# Side-chain replacements in a nanobody against ribonuclease P protein component 2

The target was ribonuclease P protein component 2 from Methanobacteriales, a subunit of the enzyme that trims precursor tRNAs.

Target sequence: MKILPPTLRVPRRYIAFEVISERELSREELVSLIWDSCLKLHGECETSNFRLWLMKLWRFDFPDAVRVRGILQCQRGYERRVMMALTCAHHHSGVRVAIHILGLSGTIRSATQKFIKPSKKDKY

Starting nanobody: QWQLVESGGGLVQAGGSLRLSCTASGFTFSTRLTGWYRQTAGNEREWVAFIFTDGSTRYADSVKGRFTISRDNAKNTVYLQMNSLKPEDTAVYYCATLDSTGPIEFSWGQGTPVTVSS

A model of the two together, with the target as the first chain:
Amino acid sequence: MKILPPTLRVPRRYIAFEVISERELSREELVSLIWDSCLKLHGECETSNFRLWLMKLWRFDFPDAVRVRGILQCQRGYERRVMMALTCAHHHSGVRVAIHILGLSGTIRSATQKFIKPSKKDKY
Amino acid sequence: QWQLVESGGGLVQAGGSLRLSCTASGFTFSTRLTGWYRQTAGNEREWVAFIFTDGSTRYADSVKGRFTISRDNAKNTVYLQMNSLKPEDTAVYYCATLDSTGPIEFSWGQGTPVTVSS
């Protein structure tokens, strides 16, 4: 059973990010990476307010590394705290990782167009 | 389809100990944040402990030094060892793990009741 707050519209923000890792991380591993990073830096109480949702993922392969770009939804007002936690990550599931923030947007469509699927240079 | 099954609850005298177990089927605990919450009648669920994918742990202040969370990957089981139990620890204990299919929220087992008598 999931516990949900009363029905209220809460403004959302969308963080575009890139994970660079030594091997492909599954969606479940990425969710754990995000949540572990937030809990370790901010604790359970504050992290519960972030209202995180991993929306979309795109994979890009390079010769030496796997890159995954994604959009993470959070509650408005918490984006800086979430981004800080993400950029502190350096290992997960036995491999080195790095998370780069690509940008912030008020909509998924804008975040996707600006940061995830720009021009042909990211095609694979 | 995956599920969580809690066990090990029961009646114990104050000062006693219990070991709770949570077994997963359909997924592997080693790849997910897992934890324990507890709930008394009429109250919200209270966080108790987490074990992270790297094995590190965190505890609520009310249980530090008394409770220990651990994981056995071979058995796909997470444990909560509860020592020096107090009547205030009486609750239904829930094993929880992150669900990644929608909003990142905990999914829960059915719970195992623990009663600590004075």

Numbering is sequential along each chain. The target site combined a hydrophobic helical face (Val31, Trp35, Leu39) with nearby Leu52 and Trp53, bordered by the charged Arg27, Glu28, Asp36, Lys40 and Glu44. All structures and effects on binding were computed predictions, not measurements. Each mutant was made from the working design, the best nanobody up to that point, and compared with it.

## Phenylalanine 52 to tryptophan, leucine 98 to aspartate

Phe52 in CDR2 lay against target Asp36, Leu39 and Lys40, and Leu98 in CDR3 against target Trp35. Together, the replacements gave a large predicted regression. No reliable pose emerged; added bulk or a buried charge could have been responsible.

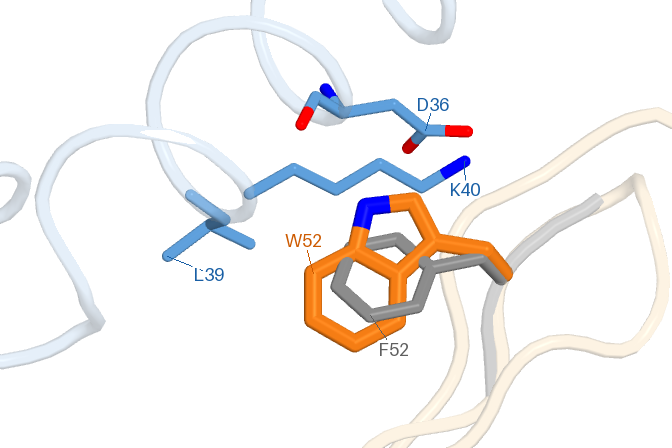
Phenylalanine 52 (gray) to tryptophan (orange), overlaid on the earlier pose, with target Asp36, Leu39 and Lys40 (blue). Dashes in these pictures mark polar contacts in a single prediction; the text counts only contacts that most of the models share.

## Glycine 102 and proline 103 to isoleucine

In CDR3, Gly102 made a backbone hydrogen bond to target Trp53, on which the binder's Pro103 also rested. Two isoleucines were expected to weaken binding greatly. The nanobody could not be placed confidently, perhaps because branched side chains distorted a glycine-proline turn.

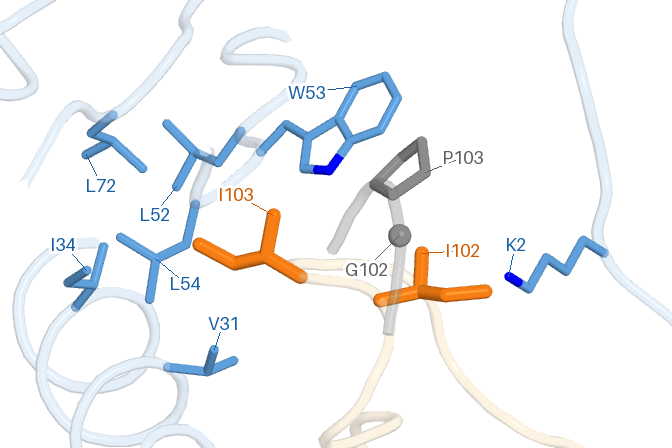
Glycine 102 and proline 103 to isoleucine, overlaid near target Leu52, Trp53 and Leu54.

## Glycine 102 to glutamine

This mutant changed only Gly102, the backbone partner of target Trp53. Given glutamine, it was expected to bind far less well than the working design. Its pose was uncertain, suggesting that the loop needed glycine's small size or backbone freedom.

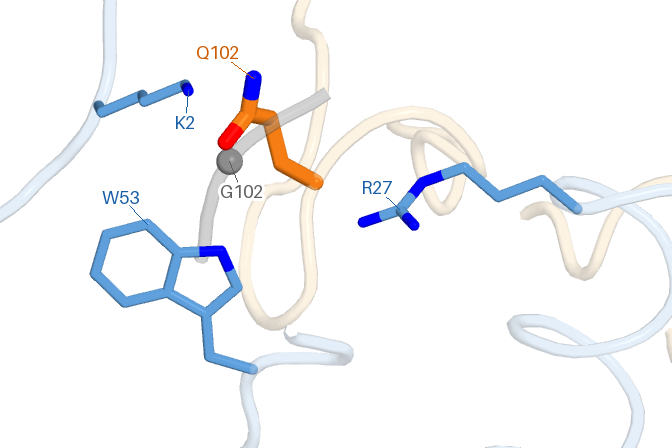
Glycine 102 to glutamine, overlaid near target Lys2, Arg27 and Trp53.

## Leucine 98 to tyrosine

The binder's Leu98 touched target Trp35. Tyrosine gave a large predicted improvement and entered the working design. It kept that contact and reached target Val31 and Ser32, probably because the broad ring covered more of the helix. Elsewhere, binder Thr53 gained a backbone hydrogen bond to target Asp36, and binder Ser100 met target Glu28.

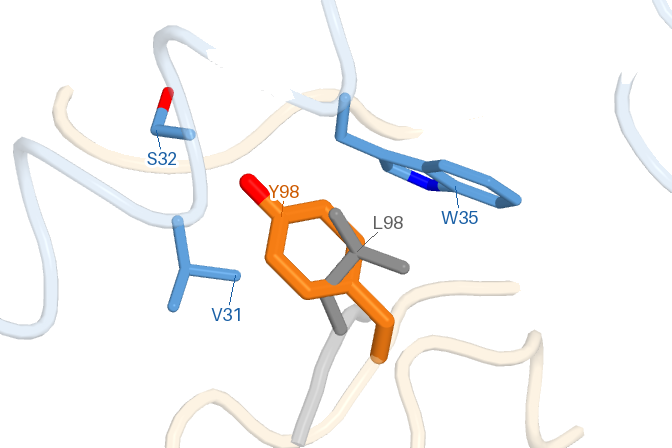
Leucine 98 to tyrosine, with target Val31, Ser32 and Trp35.

## Serine 100 to aspartate

Ser100 in CDR3 touched target Glu28 and Val31 and made a backbone hydrogen bond to target Arg27. Aspartate was expected to weaken binding sharply. No dependable pose remained, plausibly because Glu28 repelled the new carboxylate.

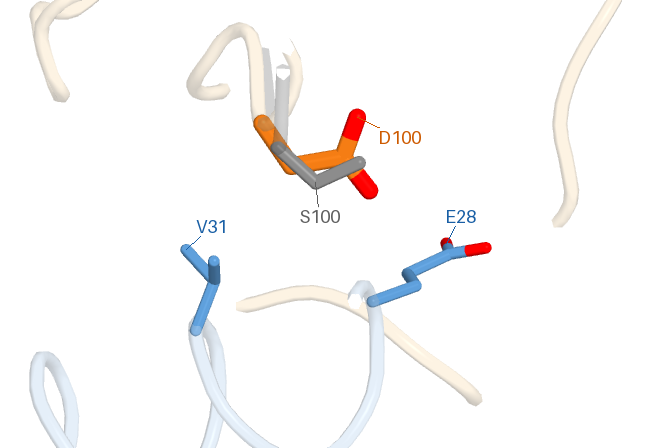
Serine 100 to aspartate, with target Glu28 and Val31.

## Phenylalanine 50 to tyrosine, glycine 102 to aspartate

Phe50 in CDR2 contacted target Leu39 and Glu44, while binder Gly102 now only grazed target Trp53. With both replaced, predicted binding fell far short of the working design. The contacts were unresolved. Losing glycine may have sufficed, leaving the tyrosine's effect unknown.

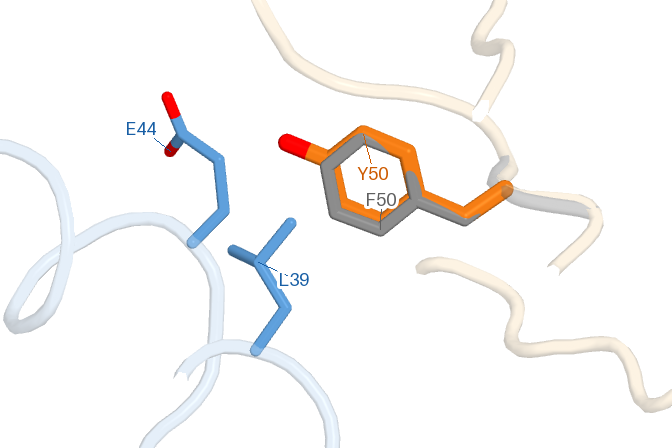
Phenylalanine 50 to tyrosine, overlaid near target Leu39 and Glu44.

## Proline 103 to methionine

The binder's Pro103 rested on target Trp53. Methionine produced a large computed regression, without a trustworthy pose. Proline restricts the backbone, and a flexible residue probably failed to hold the loop's shape.

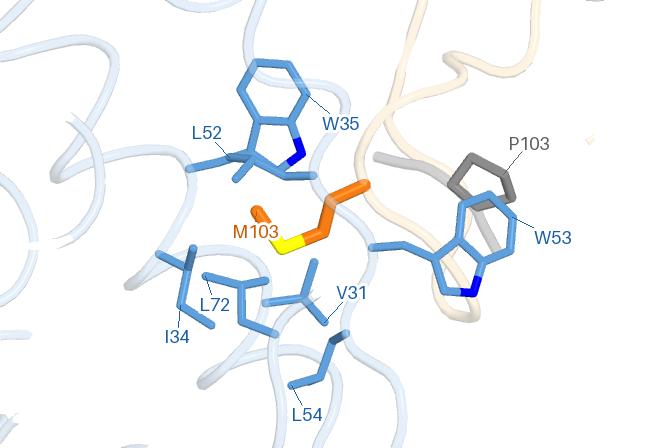
Proline 103 to methionine, with target residues including Trp35, Leu52 and Trp53.

## Arginine 58 to aspartate

Arg58 in CDR2 made only glancing contact with target Lys40. Reversing its charge was expected to weaken binding severely. No convincing pose was found, and so slight a contact did not explain the loss, although repulsion from the site's acidic residues was possible.

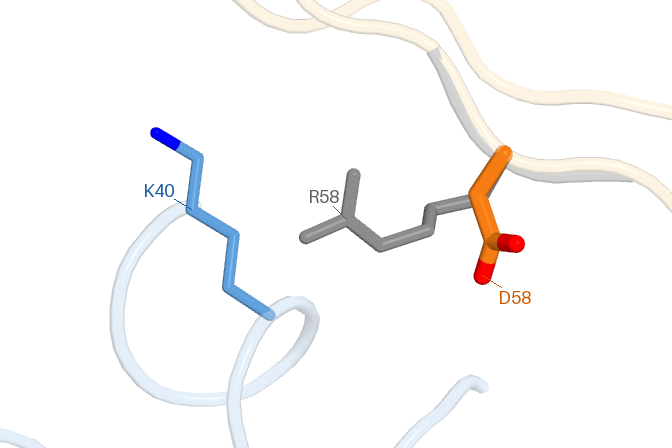
Arginine 58 to aspartate, overlaid near target Lys40.

## Threonine 53 to histidine, aspartate 54 to tryptophan

In CDR2, Thr53 hydrogen-bonded to target Asp36 and touched target His92, while Asp54 formed a salt bridge with target Lys40. Given both replacements, the mutant was expected to bind far more weakly than the working design. Its placement was unreliable; the rings may have disrupted close polar pairings, but their effects could not be separated.

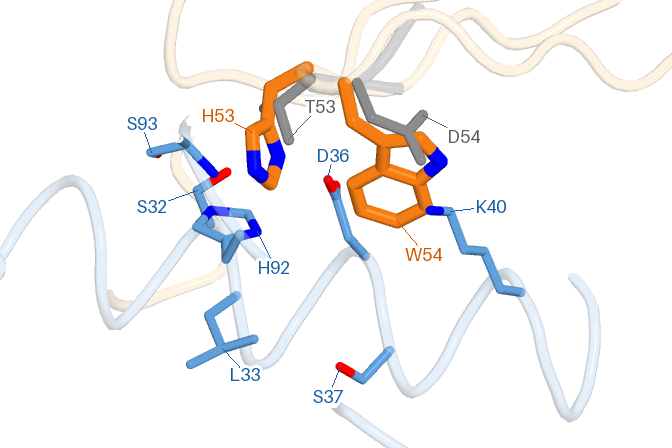
Threonine 53 to histidine and aspartate 54 to tryptophan, overlaid near target Asp36, Lys40 and His92.

## Glycine 102 to alanine, phenylalanine 106 to tyrosine

In CDR3, Gly102 brushed target Trp53 and Phe106 leaned on target Trp35. The pair of replacements brought a large predicted regression and no settled pose. Even alanine may have been too much for the turn, though the added hydroxyl could also have contributed.

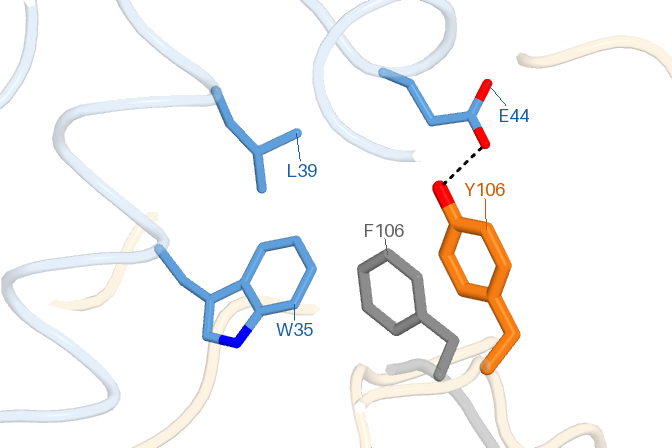
Phenylalanine 106 to tyrosine, with target Trp35, Leu39 and Glu44.

## Isoleucine 104 to arginine

Ile104 in CDR3 sat among target Val31, Trp35 and Leu52, sharing a backbone-to-backbone hydrogen bond with that leucine. Arginine was expected to weaken binding greatly. The complex could not be modelled confidently, probably because a charge was ill suited to this hydrophobic patch.

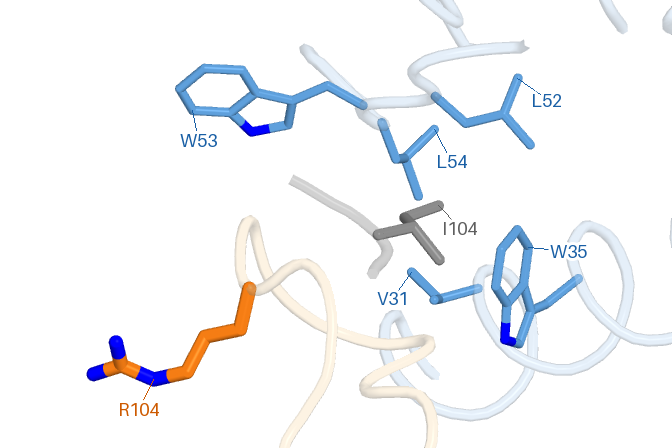
Isoleucine 104 to arginine, overlaid near target Val31, Trp35 and Leu52.

## Threonine 53 to lysine

The binder's Thr53 held target Asp36 through backbone and side-chain hydrogen bonds and touched target His92. With lysine, predicted binding fell far below that of the working design. The pose shifted, and Lys53 formed a salt bridge with target Glu28. Binder Thr31 and Arg32 lost their bonds to that glutamate, binder Leu33 left target Leu39, and binder Arg58 approached the like-charged target Arg23. The new ion pair apparently could not repay these costs.

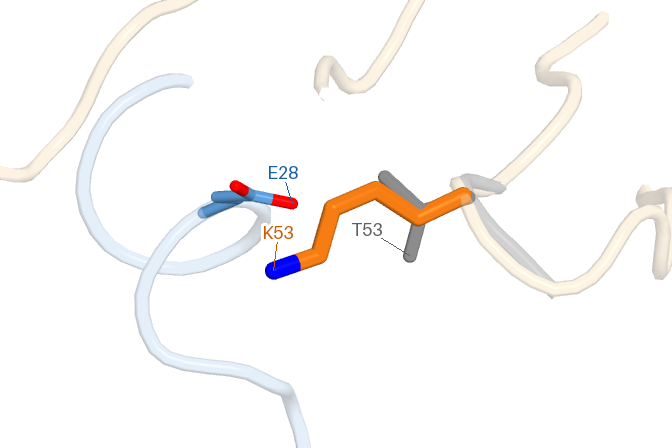
Threonine 53 to lysine beside target Glu28, with the earlier binder overlaid on the new pose.

## Tyrosine 98 to leucine, glutamate 105 to arginine

In CDR3, Tyr98 covered target Val31, Ser32 and Trp35, whereas Glu105 had no steady partner. The mutant was a predicted regression. Leu98 retained only target Trp35, Arg105 found no lasting contact, and hydrogen bonds to target Arg27, Glu28 and Asp36 were lost elsewhere. The earlier single replacement at position 98 pointed to removal of the tyrosine as the likely cause.

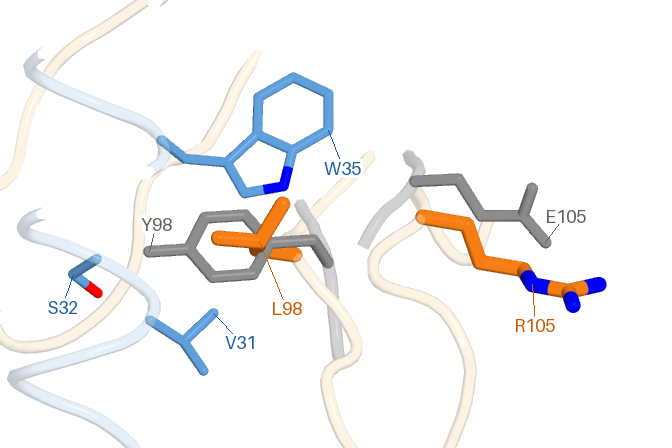
Tyrosine 98 to leucine and glutamate 105 to arginine, with target Val31, Ser32 and Trp35.

## Aspartate 99 to serine, isoleucine 104 to phenylalanine

In CDR3, Asp99 lacked a stable contact, while Ile104 met target Val31, Trp35 and Leu52. The replacements were expected to improve binding, and both entered the working design. Phe104 kept those contacts and the backbone bond, and extended to target Ile34, Trp53 and Leu54. Ser99 only skimmed target Val31, and binder Ser100 lost its bond to target Arg27. Fuller hydrophobic packing was a plausible reason, but removing the aspartate's charge may also have helped.

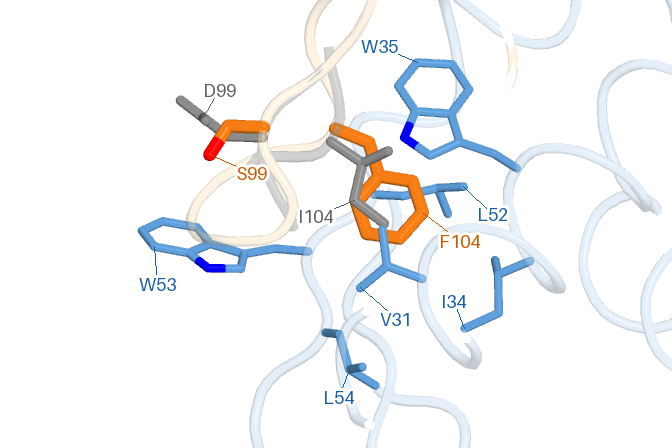
Aspartate 99 to serine and isoleucine 104 to phenylalanine, with target Val31, Ile34, Trp35 and Leu52 to Leu54.

## Phenylalanine 52 to tyrosine, phenylalanine 104 to tryptophan

Binder Phe52 adjoined target Asp36, Leu39 and Lys40, and binder Phe104 occupied the patch between target Trp35 and Leu54. Given the larger side chains, the mutant was expected to trail the working design by far. No credible pose resulted; either position may have become crowded.

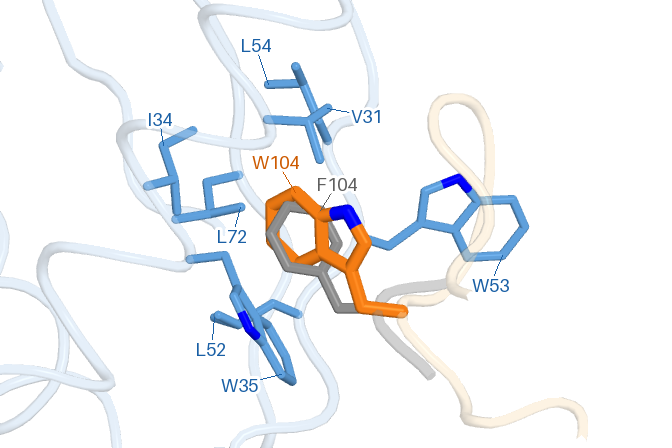
Phenylalanine 104 to tryptophan, with target residues including Ile34, Trp35 and Leu54.

## Arginine 32 to tyrosine, phenylalanine 104 to glutamine

Arg32 in CDR1 formed a salt bridge with target Glu28, and binder Phe104 filled the hydrophobic patch beside target Trp35. Replacing both caused a large computed regression and left the pose undetermined. Loss of the ion pair, the nonpolar packing or both could have accounted for it.

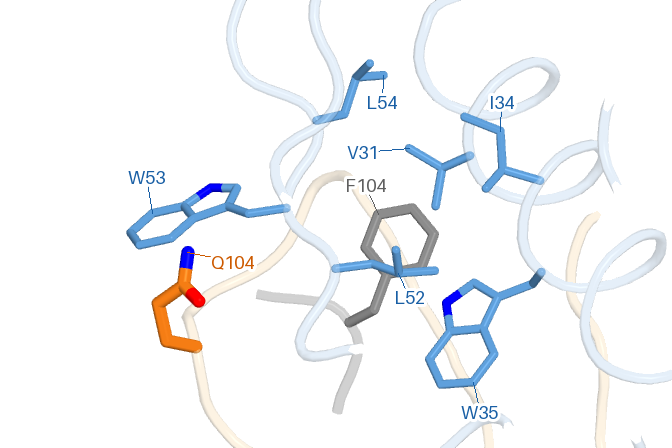
Phenylalanine 104 to glutamine, overlaid near target Val31, Ile34, Trp35 and Leu52 to Leu54.

## Phenylalanine 106 to methionine

The binder's Phe106 lay against target Trp35. Methionine was expected to weaken binding. It scarcely reached the tryptophan and the pose shifted, suggesting that a rigid ring braced this contact better than a flexible chain.

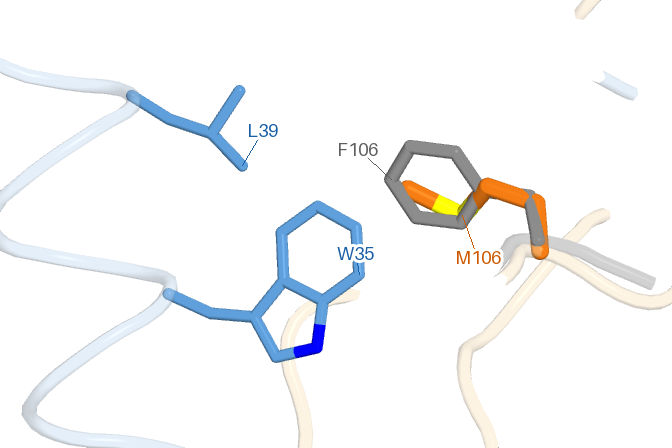
Phenylalanine 106 to methionine, with target Trp35 and Leu39.

## The resulting design and the target's preferences

The best design carried leucine 98 to tyrosine, aspartate 99 to serine and isoleucine 104 to phenylalanine. It was predicted to bind far better than the starting nanobody, although confidence in its interface was only moderate.

Final sequence: QWQLVESGGGLVQAGGSLRLSCTASGFTFSTRLTGWYRQTAGNEREWVAFIFTDGSTRYADSVKGRFTISRDNAKNTVYLQMNSLKPEDTAVYYCATYSSTGPFEFSWGQGTPVTVSS

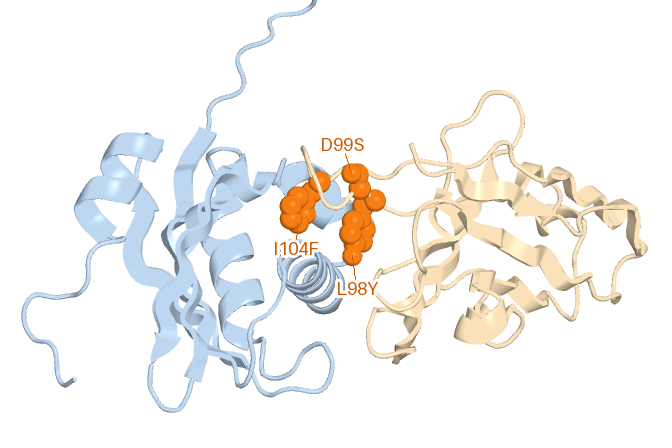
The final complex, with the target pale blue, the binder pale orange and the replaced side chains as orange spheres.

The predictions favored an aromatic CDR3 around target Trp35: tyrosine at binder position 98, phenylalanine at 106 and, tested together with serine at 99, phenylalanine at 104. They also favored keeping binder Gly102 and Pro103, probably for loop shape, along with Arg58 and the short, hydrogen-bonding Thr53 opposite target Asp36. The best design retained Phe50 and Phe52 over target Leu39, and salt bridges from its Arg32 and Asp54 to target Glu28 and Lys40, though none of these binder positions was varied alone.

Single replacements argued against aspartate at binder positions 58 and 100, lysine at 53, glutamine at 102, arginine at 104 and methionine at 103 or 106. Overall, the modelled site preferred well-fitted rings on its hydrophobic centre, with the polar pairings at its rim left intact.